The target is a RanBP2-type domain-containing protein from Gammaproteobacteria.

Target sequence: MRLVYQHENRGLVYSVRNILAMNDIDCHVKNDHSNTMGAELGLGNIQLELWVLDDSEYTRAREIIDEHLQEPENAEDWTCSNCGEINAAQFGLCWNCQTEVNE

Starting binder sequence: RHKRSIEELKEMAKKALKKLKDYVKDAKDMAKKAGDKGKDEKKKALKIINTMLLQLNQMVHKVGPDLNDELMDLVQEVEDML

Modelled complex:
Amino acid sequence: MRLVYQHENRGLVYSVRNILAMNDIDCHVKNDHSNTMGAELGLGNIQLELWVLDDSEYTRAREIIDEHLQEPENAEDWTCSNCGEINAAQFGLCWNCQTEVNE
Amino acid sequence: RHKRSIEELKEMAKKALKKLKDYVKDAKDMAKKAGDKGKDEKKKALKIINTMLLQLNQMVHKVGPDLNDELMDLVQEVEDML
């Protein structure tokens, strides 16, 4: 097994797991036991770990993760060309119609 | 105005989450359809849903944990459809 992603947010780690699963990469989340353990250190977080079961899938898994986790380069709100809704810069897909941000 | 406040980002996340819940429900209904067409439509929907879930989780992590449980519930519903 090889570690491919880690984060304190359960939603992020399990979202990455689901994306890898859709690409037929077997993976496992470790260290998801108690969210209260991190409070003893004053950090308030415990890192969940996402591991690929087959070491040969490591590079492919990392490429998929990096592609999906790219921060949008635009720092500004954008208007969807398809539905006209306004989206925060953090959205790469329109929250209303799922059209991509770019032109 | 180029940058939204944390409260404005939280409100946009709530709107996005509401739409995403509807889309997840539609994808579950696609999974109930027998046959290859239902599987293809479900796969396309799940790809978009997973991308939206990742974006929302990244945004909510920055603005605070209010929506974490709802987002995690949706991530689990999507896992159950995989």
């Amino acid at each position: 097994m090889r570690l491919v992603y880690q984060h304190e947010n359960r939603g992020l780690v399990y979202s990455v797991r689901n994306i890898l699963a859709m690409n037929d990469i077997d993976c496992h989340v470790k260290n998801d036991h108690s969210n209260t353990m991190g409070a003893e250190l004053g950090l308030g977080n415990i890192q969940l770990e996402l591991w690929v079961l087959d070491d040969s899938e490591y590079t492919r898994a990392r490429e998929i993760i990096d592609e999906h986790l790219q921060e949008p380069e635009n720092a500004e709100d954008w208007t969807c060309s398809n539905c006209g809704e306004i989206n925060a810069a953090q959205f790469g897909l329109c929250w209303n119609c799922q059209t991509e941000v770019n032109e | 105005r180029h940058k939204r406040s944390i409260e404005e980002l939280k409100e946009m996340a709530k709107k996005a989450l509401k739409k995403l819940k509807d889309y997840v429900k539609d994808a579950k209904d696609m999974a109930k359809k027998a046959g290859d067409k239902g599987k293809d439509e479900k796969k396309k929907a799940l790809k978009i849903i997973n991308t939206m879930l990742l974006q929302l989780n990244q945004m909510v992590h920055k603005v605070g944990p209010d929506l974490n449980d709802e987002l995690m519930d949706l991530v689990q519903e999507v896992e159950d459809m995989l």

All structures and changes in binding described here are computed predictions, not laboratory measurements.

## Round 1: N50T

Q: N50, in the binder's second helix, rests against target I19. Is the N50T variant predicted to bind more strongly than the starting design?

A: No, it appears comparable, so the starting design remains the incumbent, the best so far. T50 meets target M22 instead, and trading one neighbor for another may cost little.

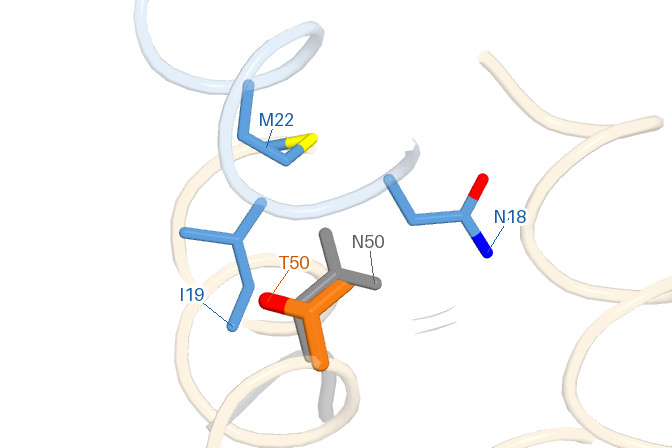
N50T with target N18, I19 and M22, showing the old side chain in gray, the new in orange and target residues in blue. Only one of the repeated predictions is pictured each time, with dashes for its possible hydrogen bonds; the text goes by what most predictions agree on, which may be fewer bonds.

## Round 2: M72L/V78Q

Q: In the binder's third helix, M72 contacts target R10 and Y14, while V78 grazes target N18. What is the predicted effect of M72L/V78Q on affinity?

A: None is discernible, and the incumbent stays. L72 keeps R10 but loses Y14, while Q78 hydrogen-bonds to N18. The replacements may offset each other, or both may matter little.

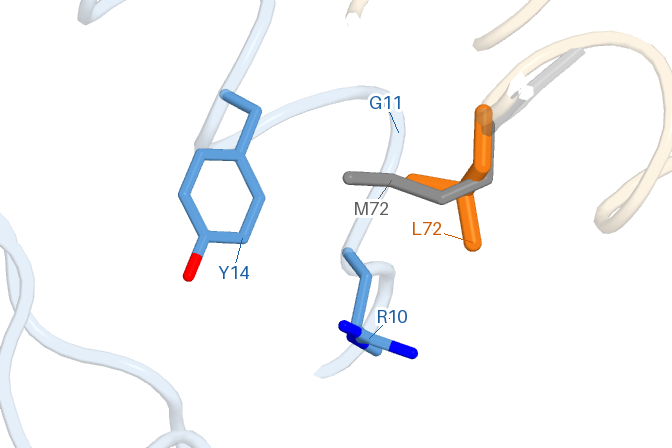
M72L with target R10, G11 and Y14.

## Round 3: R4E/K47N/M52R/Q55M

Q: Binder loop residue R4 forms a salt bridge with target D77. In helix 2, K47 brushes target M22, M52 nestles among target F91, L93, W95 and Q98, and Q55 hydrogen-bonds to the target backbone at G92 and L93. Is predicted binding diminished in R4E/K47N/M52R/Q55M?

A: Yes, diminished, and the variant is dropped. The salt bridge and Q55's hydrogen bonds disappear, and R52 retains only Q98. A charge probably suits that largely hydrophobic patch poorly, but no replacement is isolated.

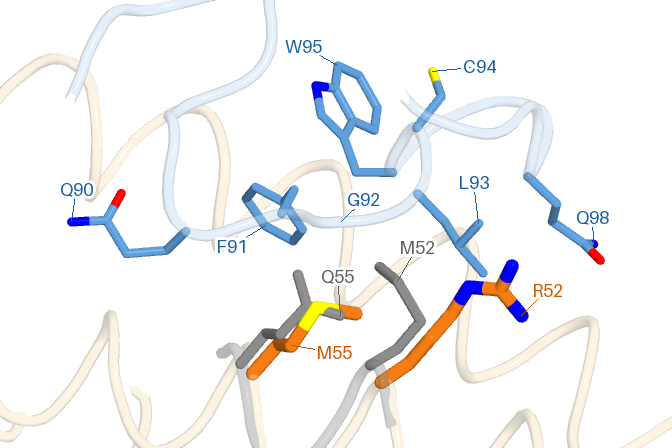
M52R/Q55M with the target loop around F91, L93 and W95.

## Round 4: M72Y/V75K

Q: In binder helix 3, M72 touches target R10 and Y14. V75 also touches Y14, and its backbone hydrogen-bonds to target N18. Is M72Y/V75K predicted to bind more strongly?

A: No, it appears to bind far more weakly, and the incumbent stands. Y72 loses Y14, while K75 keeps it but loses the bond to N18. Together, the larger side chains may disturb how helix 3 sits against the target helix.

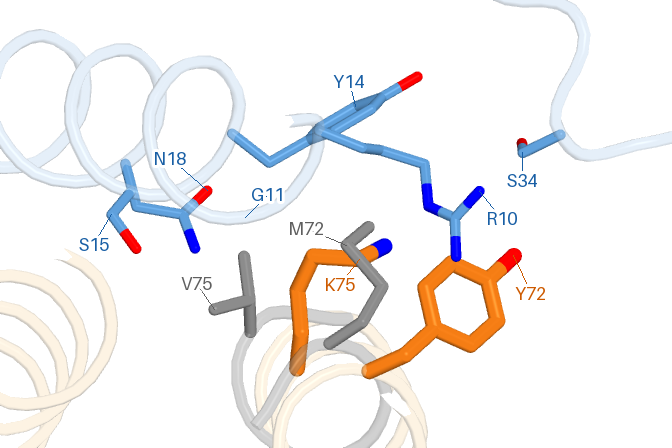
M72Y/V75K with target residues including R10, Y14 and N18.

## Round 5: E79K

Q: E79, in binder helix 3, makes a salt bridge with target R17. Evaluate the effect of E79K on predicted affinity.

A: There is no discernible effect, and E79 is retained. K79 still contacts R17, despite their like charges. The salt bridge therefore seems to contribute little, perhaps because water screens the charges.

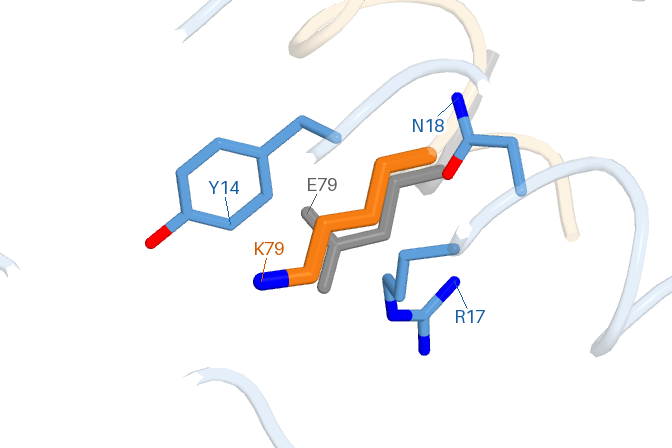
E79K with target Y14, R17 and N18.

## Round 6: H2Y/L56M/N57W/M59H

Q: Binder loop residue H2 touches target E76. In helix 2, L56 meets target F91, M59 meets Q90 and F91, and N57 lies against target G11 and L12, hydrogen-bonding to S15 and the G11 backbone. Is predicted binding diminished in H2Y/L56M/N57W/M59H?

A: No, it is about the same, and the incumbent holds. Y2 only skims target D77, while M56 and H59 keep F91. W57 preserves both hydrogen bonds and adds target N9, which may explain how so large a residue is tolerated.

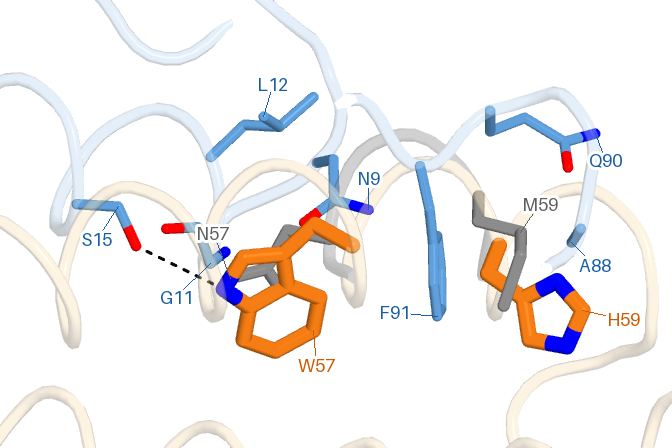
N57W/M59H with target residues including N9, G11, S15 and F91.

## Round 7: A16I/K43R

Q: A16, in binder helix 1, faces target F91 and W95, while K43, in helix 2, scarcely reaches target M22. Is A16I/K43R predicted to bind more strongly?

A: Yes, it appears to, and it becomes the incumbent. I16 contacts the same rings, and R43 has no stable target partner. Binder Y23 gains hydrogen bonds to the target backbone at W95 and N96, as does binder N50 at S15. Isoleucine plausibly fills the space beside the rings better than alanine, though its effect is not separated from that of K43R.

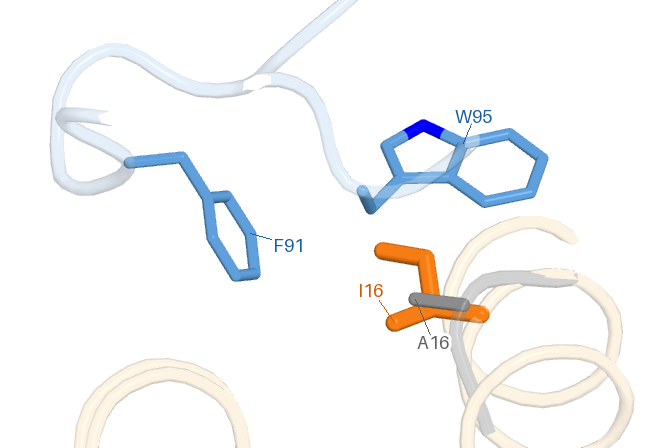
A16I with target F91 and W95.

## Round 8: R4K/K15L/N57S/N68L

Q: Binder R4 pairs with target D77, and binder N57 touches target G11 and L12. K15 in helix 1 and N68 in helix 3 graze target W95 and N9, respectively. How does R4K/K15L/N57S/N68L affect affinity?

A: Predicted affinity decreases, so the replacements are discarded. K4 keeps the salt bridge, L15 settles against W95, S57 hydrogen-bonds to target G11 and S15, and L68 stays marginal. These contacts do not explain the decline, although binder Y23 and N50 each lose a bond to the target backbone.

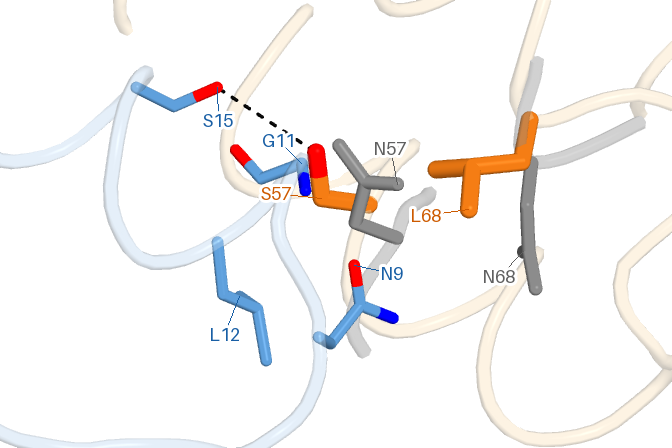
N57S/N68L with target N9, G11, L12 and S15.

## Round 9: N57Y

Q: Binder N57 sits against G11 and L12, near the start of a target helix. Is predicted binding diminished in the N57Y variant?

A: Yes, greatly, and N57 stays. Y57 keeps both neighbors and adds target N9, while binder Q58 loses L12 and binder Y23 loses its bond to target W95. Size alone is a poor explanation, since tryptophan is tolerated here alongside the other replacements of round 6. The cause remains unclear.

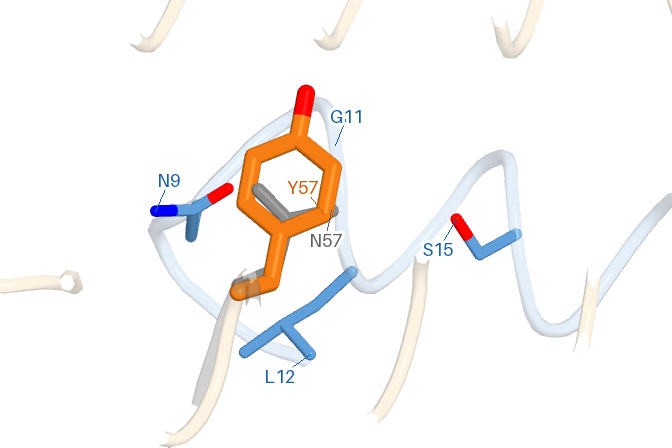
N57Y with target N9, G11, L12 and S15.

## Round 10: N50Y/L53Q

Q: In binder helix 2, N50 now touches target M22 and hydrogen-bonds to target N18 and the S15 backbone, while L53 brushes S15. Is N50Y/L53Q predicted to bind more strongly?

A: No, it appears to bind more weakly and is set aside. Y50 contacts N18 and M22 but makes neither hydrogen bond. Q53 bonds to N18, which may not make up for that loss.

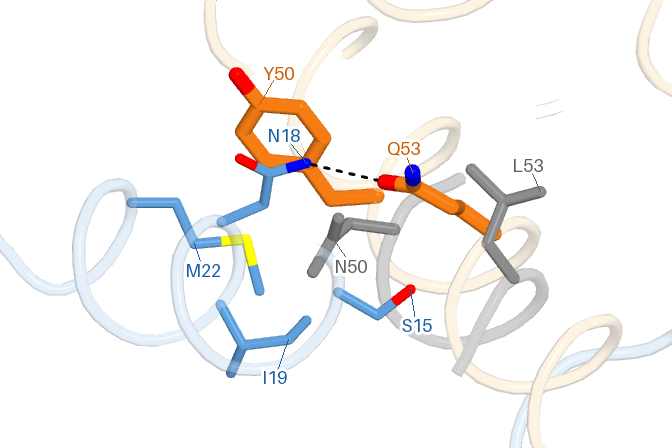
N50Y/L53Q with target S15, N18, I19 and M22.

## Round 11: K19R

Q: K19, in binder helix 1, lies along target W95 and N96. Evaluate the effect of K19R on affinity.

A: Predicted affinity increases, giving a new incumbent. R19 keeps W95 and hydrogen-bonds to the N96 backbone, while binder M52 gains contact with target L93. The charge is unchanged, so the benefit probably comes from arginine's longer reach and hydrogen-bonding geometry.

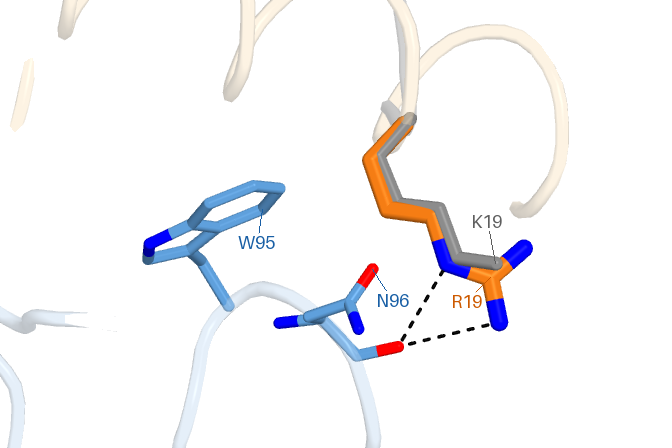
K19R with target W95 and N96.

## Round 12: R1V/L46V/I48L/M52I

Q: The binder's terminal R1 has no lasting target contact. In helix 2, L46 skims target M22, I48 meets target L93 and Q98, and M52 meets target F91, L93 and W95. Is predicted binding diminished in R1V/L46V/I48L/M52I?

A: Yes, sharply, and the incumbent stays. V1, V46 and I52 behave like their predecessors, but L48 loses L93, and binder N50 and V75 lose contacts with the target helix. Altered side-chain branching may shift the fit, though no single replacement can be blamed.

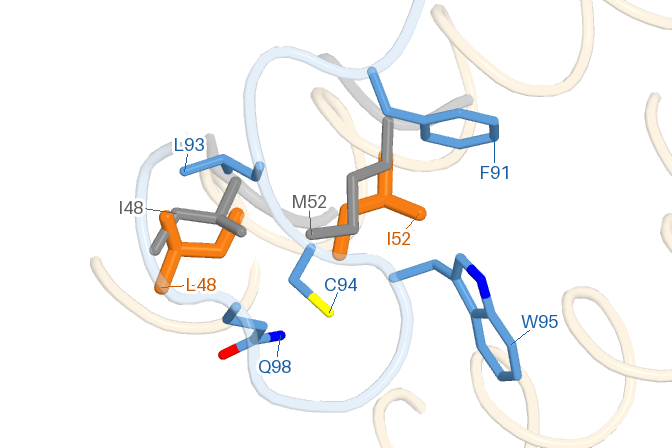
I48L/M52I with target F91, L93, C94, W95 and Q98.

## Round 13: R4Y/R19K/L46P/E79R

Q: Binder R4 and E79 form salt bridges with target D77 and R17, respectively. Binder R19 bonds to the target's N96 backbone, and L46 grazes target M22. Is R4Y/R19K/L46P/E79R predicted to bind more strongly?

A: No, it appears weaker and is not kept. Y4 hydrogen-bonds to D77, R79 puts a like charge beside R17, and K19 loses the backbone bond. Undoing round 11 probably contributes, and proline may strain helix 2.

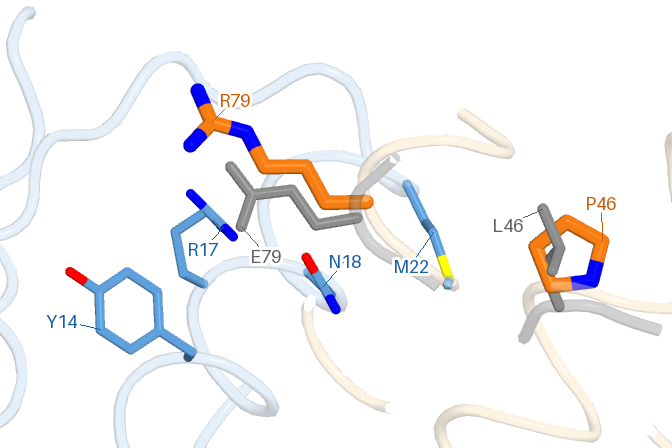
L46P/E79R with target Y14, R17, N18 and M22.

## Round 14: K15E/E79D

Q: Binder K15 now leans on target W95, while binder E79 pairs with target R17. What does K15E/E79D do to affinity?

A: Predicted affinity falls steeply, and the incumbent holds. D79 keeps the salt bridge but fits less closely against R17. E15 hardly reaches W95, and binder Y23 loses its bond there. Since position 79 tolerates lysine in round 5, K15E is the likelier cause, though it is not tested alone.

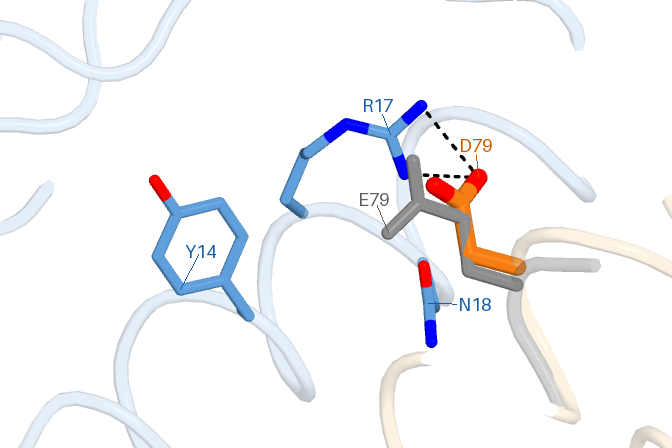
E79D with target Y14, R17 and N18.

## Round 15: M52I

Q: From binder helix 2, M52 reaches target F91, L93 and W95. Is predicted binding diminished by M52I alone?

A: Yes, diminished, so methionine stays. I52 touches only W95 here. It reaches all three residues in round 12, so lost contacts may be only part of the story: methionine's flexible, unbranched chain probably fits this patch better.

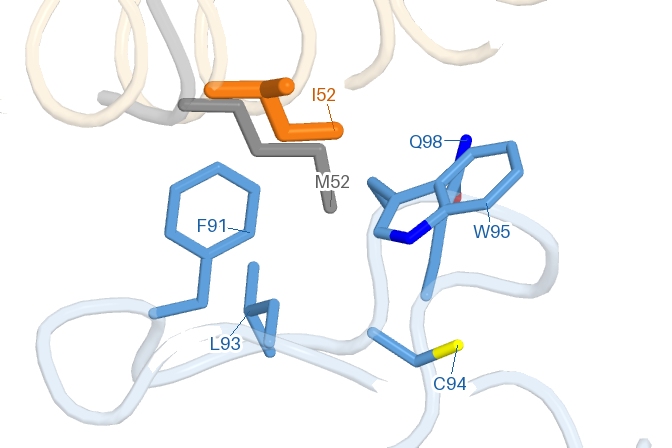
M52I with target F91, L93, C94, W95 and Q98.

## Round 16: K47M/I48R/Q55S/Q58M

Q: Along binder helix 2, K47 touches target M22, I48 target L93 and Q98, Q55 target Q90 and F91, and Q58 target L12 and L69. Q55 and Q58 also hydrogen-bond to the backbones of Q90 and L69, respectively. Is K47M/I48R/Q55S/Q58M predicted to bind more strongly?

A: Yes, it appears stronger, and all four replacements are carried forward. M47 and S55 preserve the old contacts, R48 adds a hydrogen bond to Q98, and M58 lies against L69 and Q90 without the backbone bond. Binder R43 gains a salt bridge with target D24. The new polar links may help, but the credit cannot be divided.

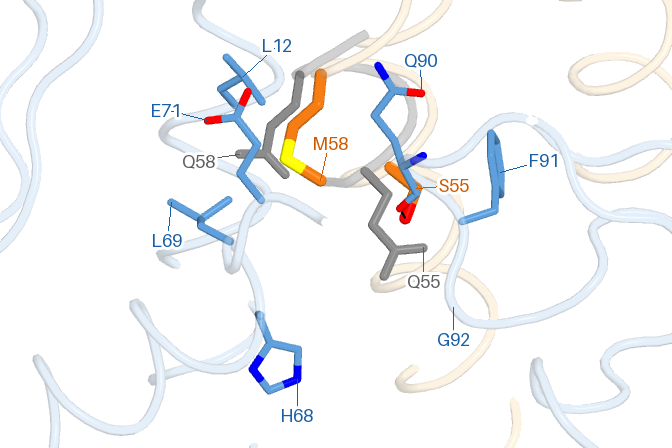
Q55S/Q58M with target residues including L12, L69, Q90 and F91.

## Round 17: Y23F/L82Q

Q: Y23, in binder helix 1, touches target Q98 and bonds to the target backbone at W95 and N96. The binder's terminal L82 contacts target N18 and M22. Evaluate the effect of Y23F/L82Q on affinity.

A: No discernible effect is predicted, and the incumbent stays. Q82 keeps both neighbors, while F23 keeps Q98 but loses the hydrogen bonds. Those bonds may be dispensable, or offset by new contacts from binder L46 and L54.

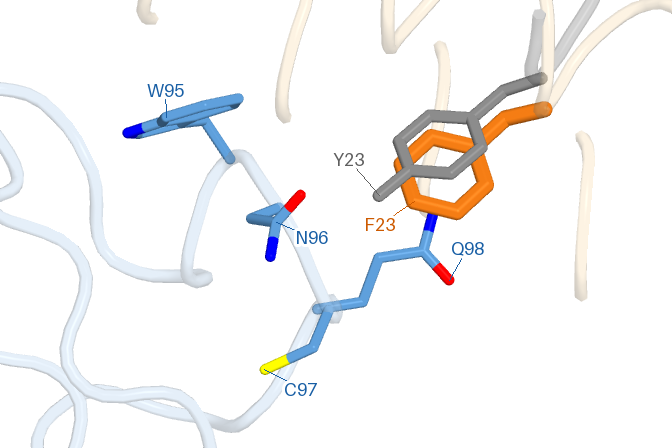
Y23F with target W95, N96, C97 and Q98.

## What the predictions favor

The best design is that of round 16. It carries A16I/K19R/K43R/K47M/I48R/Q55S/Q58M and is predicted to bind far better than the start, with a confidently modelled interface.

Final binder sequence: RHKRSIEELKEMAKKILKRLKDYVKDAKDMAKKAGDKGKDEKRKALMRINTMLLSLNMMVHKVGPDLNDELMDLVQEVEDML

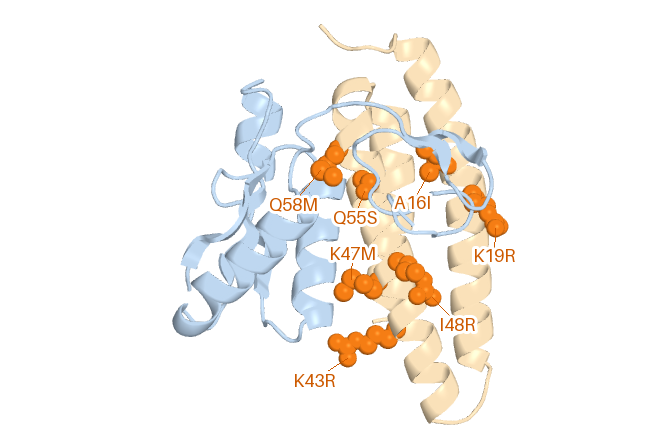
The final complex, with the target pale blue, the binder pale orange and side chains that differ from the start as orange spheres.

At the target loop from Q90 to Q98, the predictions favor hydrophobic contact edged with hydrogen bonds. The clearest evidence supports a flexible methionine at binder position 52 and an arginine at 19 that reaches the target backbone. A larger hydrophobic residue at 16, arginine at 48, serine at 55 and methionine at 58 are supported only as parts of combinations.

Along the target helix from R10 to M22, the favored binder keeps small polar residues at 50 and 57 and hydrophobic M72 and V75, with R43 and M47 beside target M22. The charge at binder position 79 seems to matter little.

The predictions argue against isoleucine at 52 and tyrosine at 57. They also suggest avoiding M72Y/V75K, N50Y/L53Q and, less certainly because other replacements accompany them, a charge at 52 or an acidic residue at 15.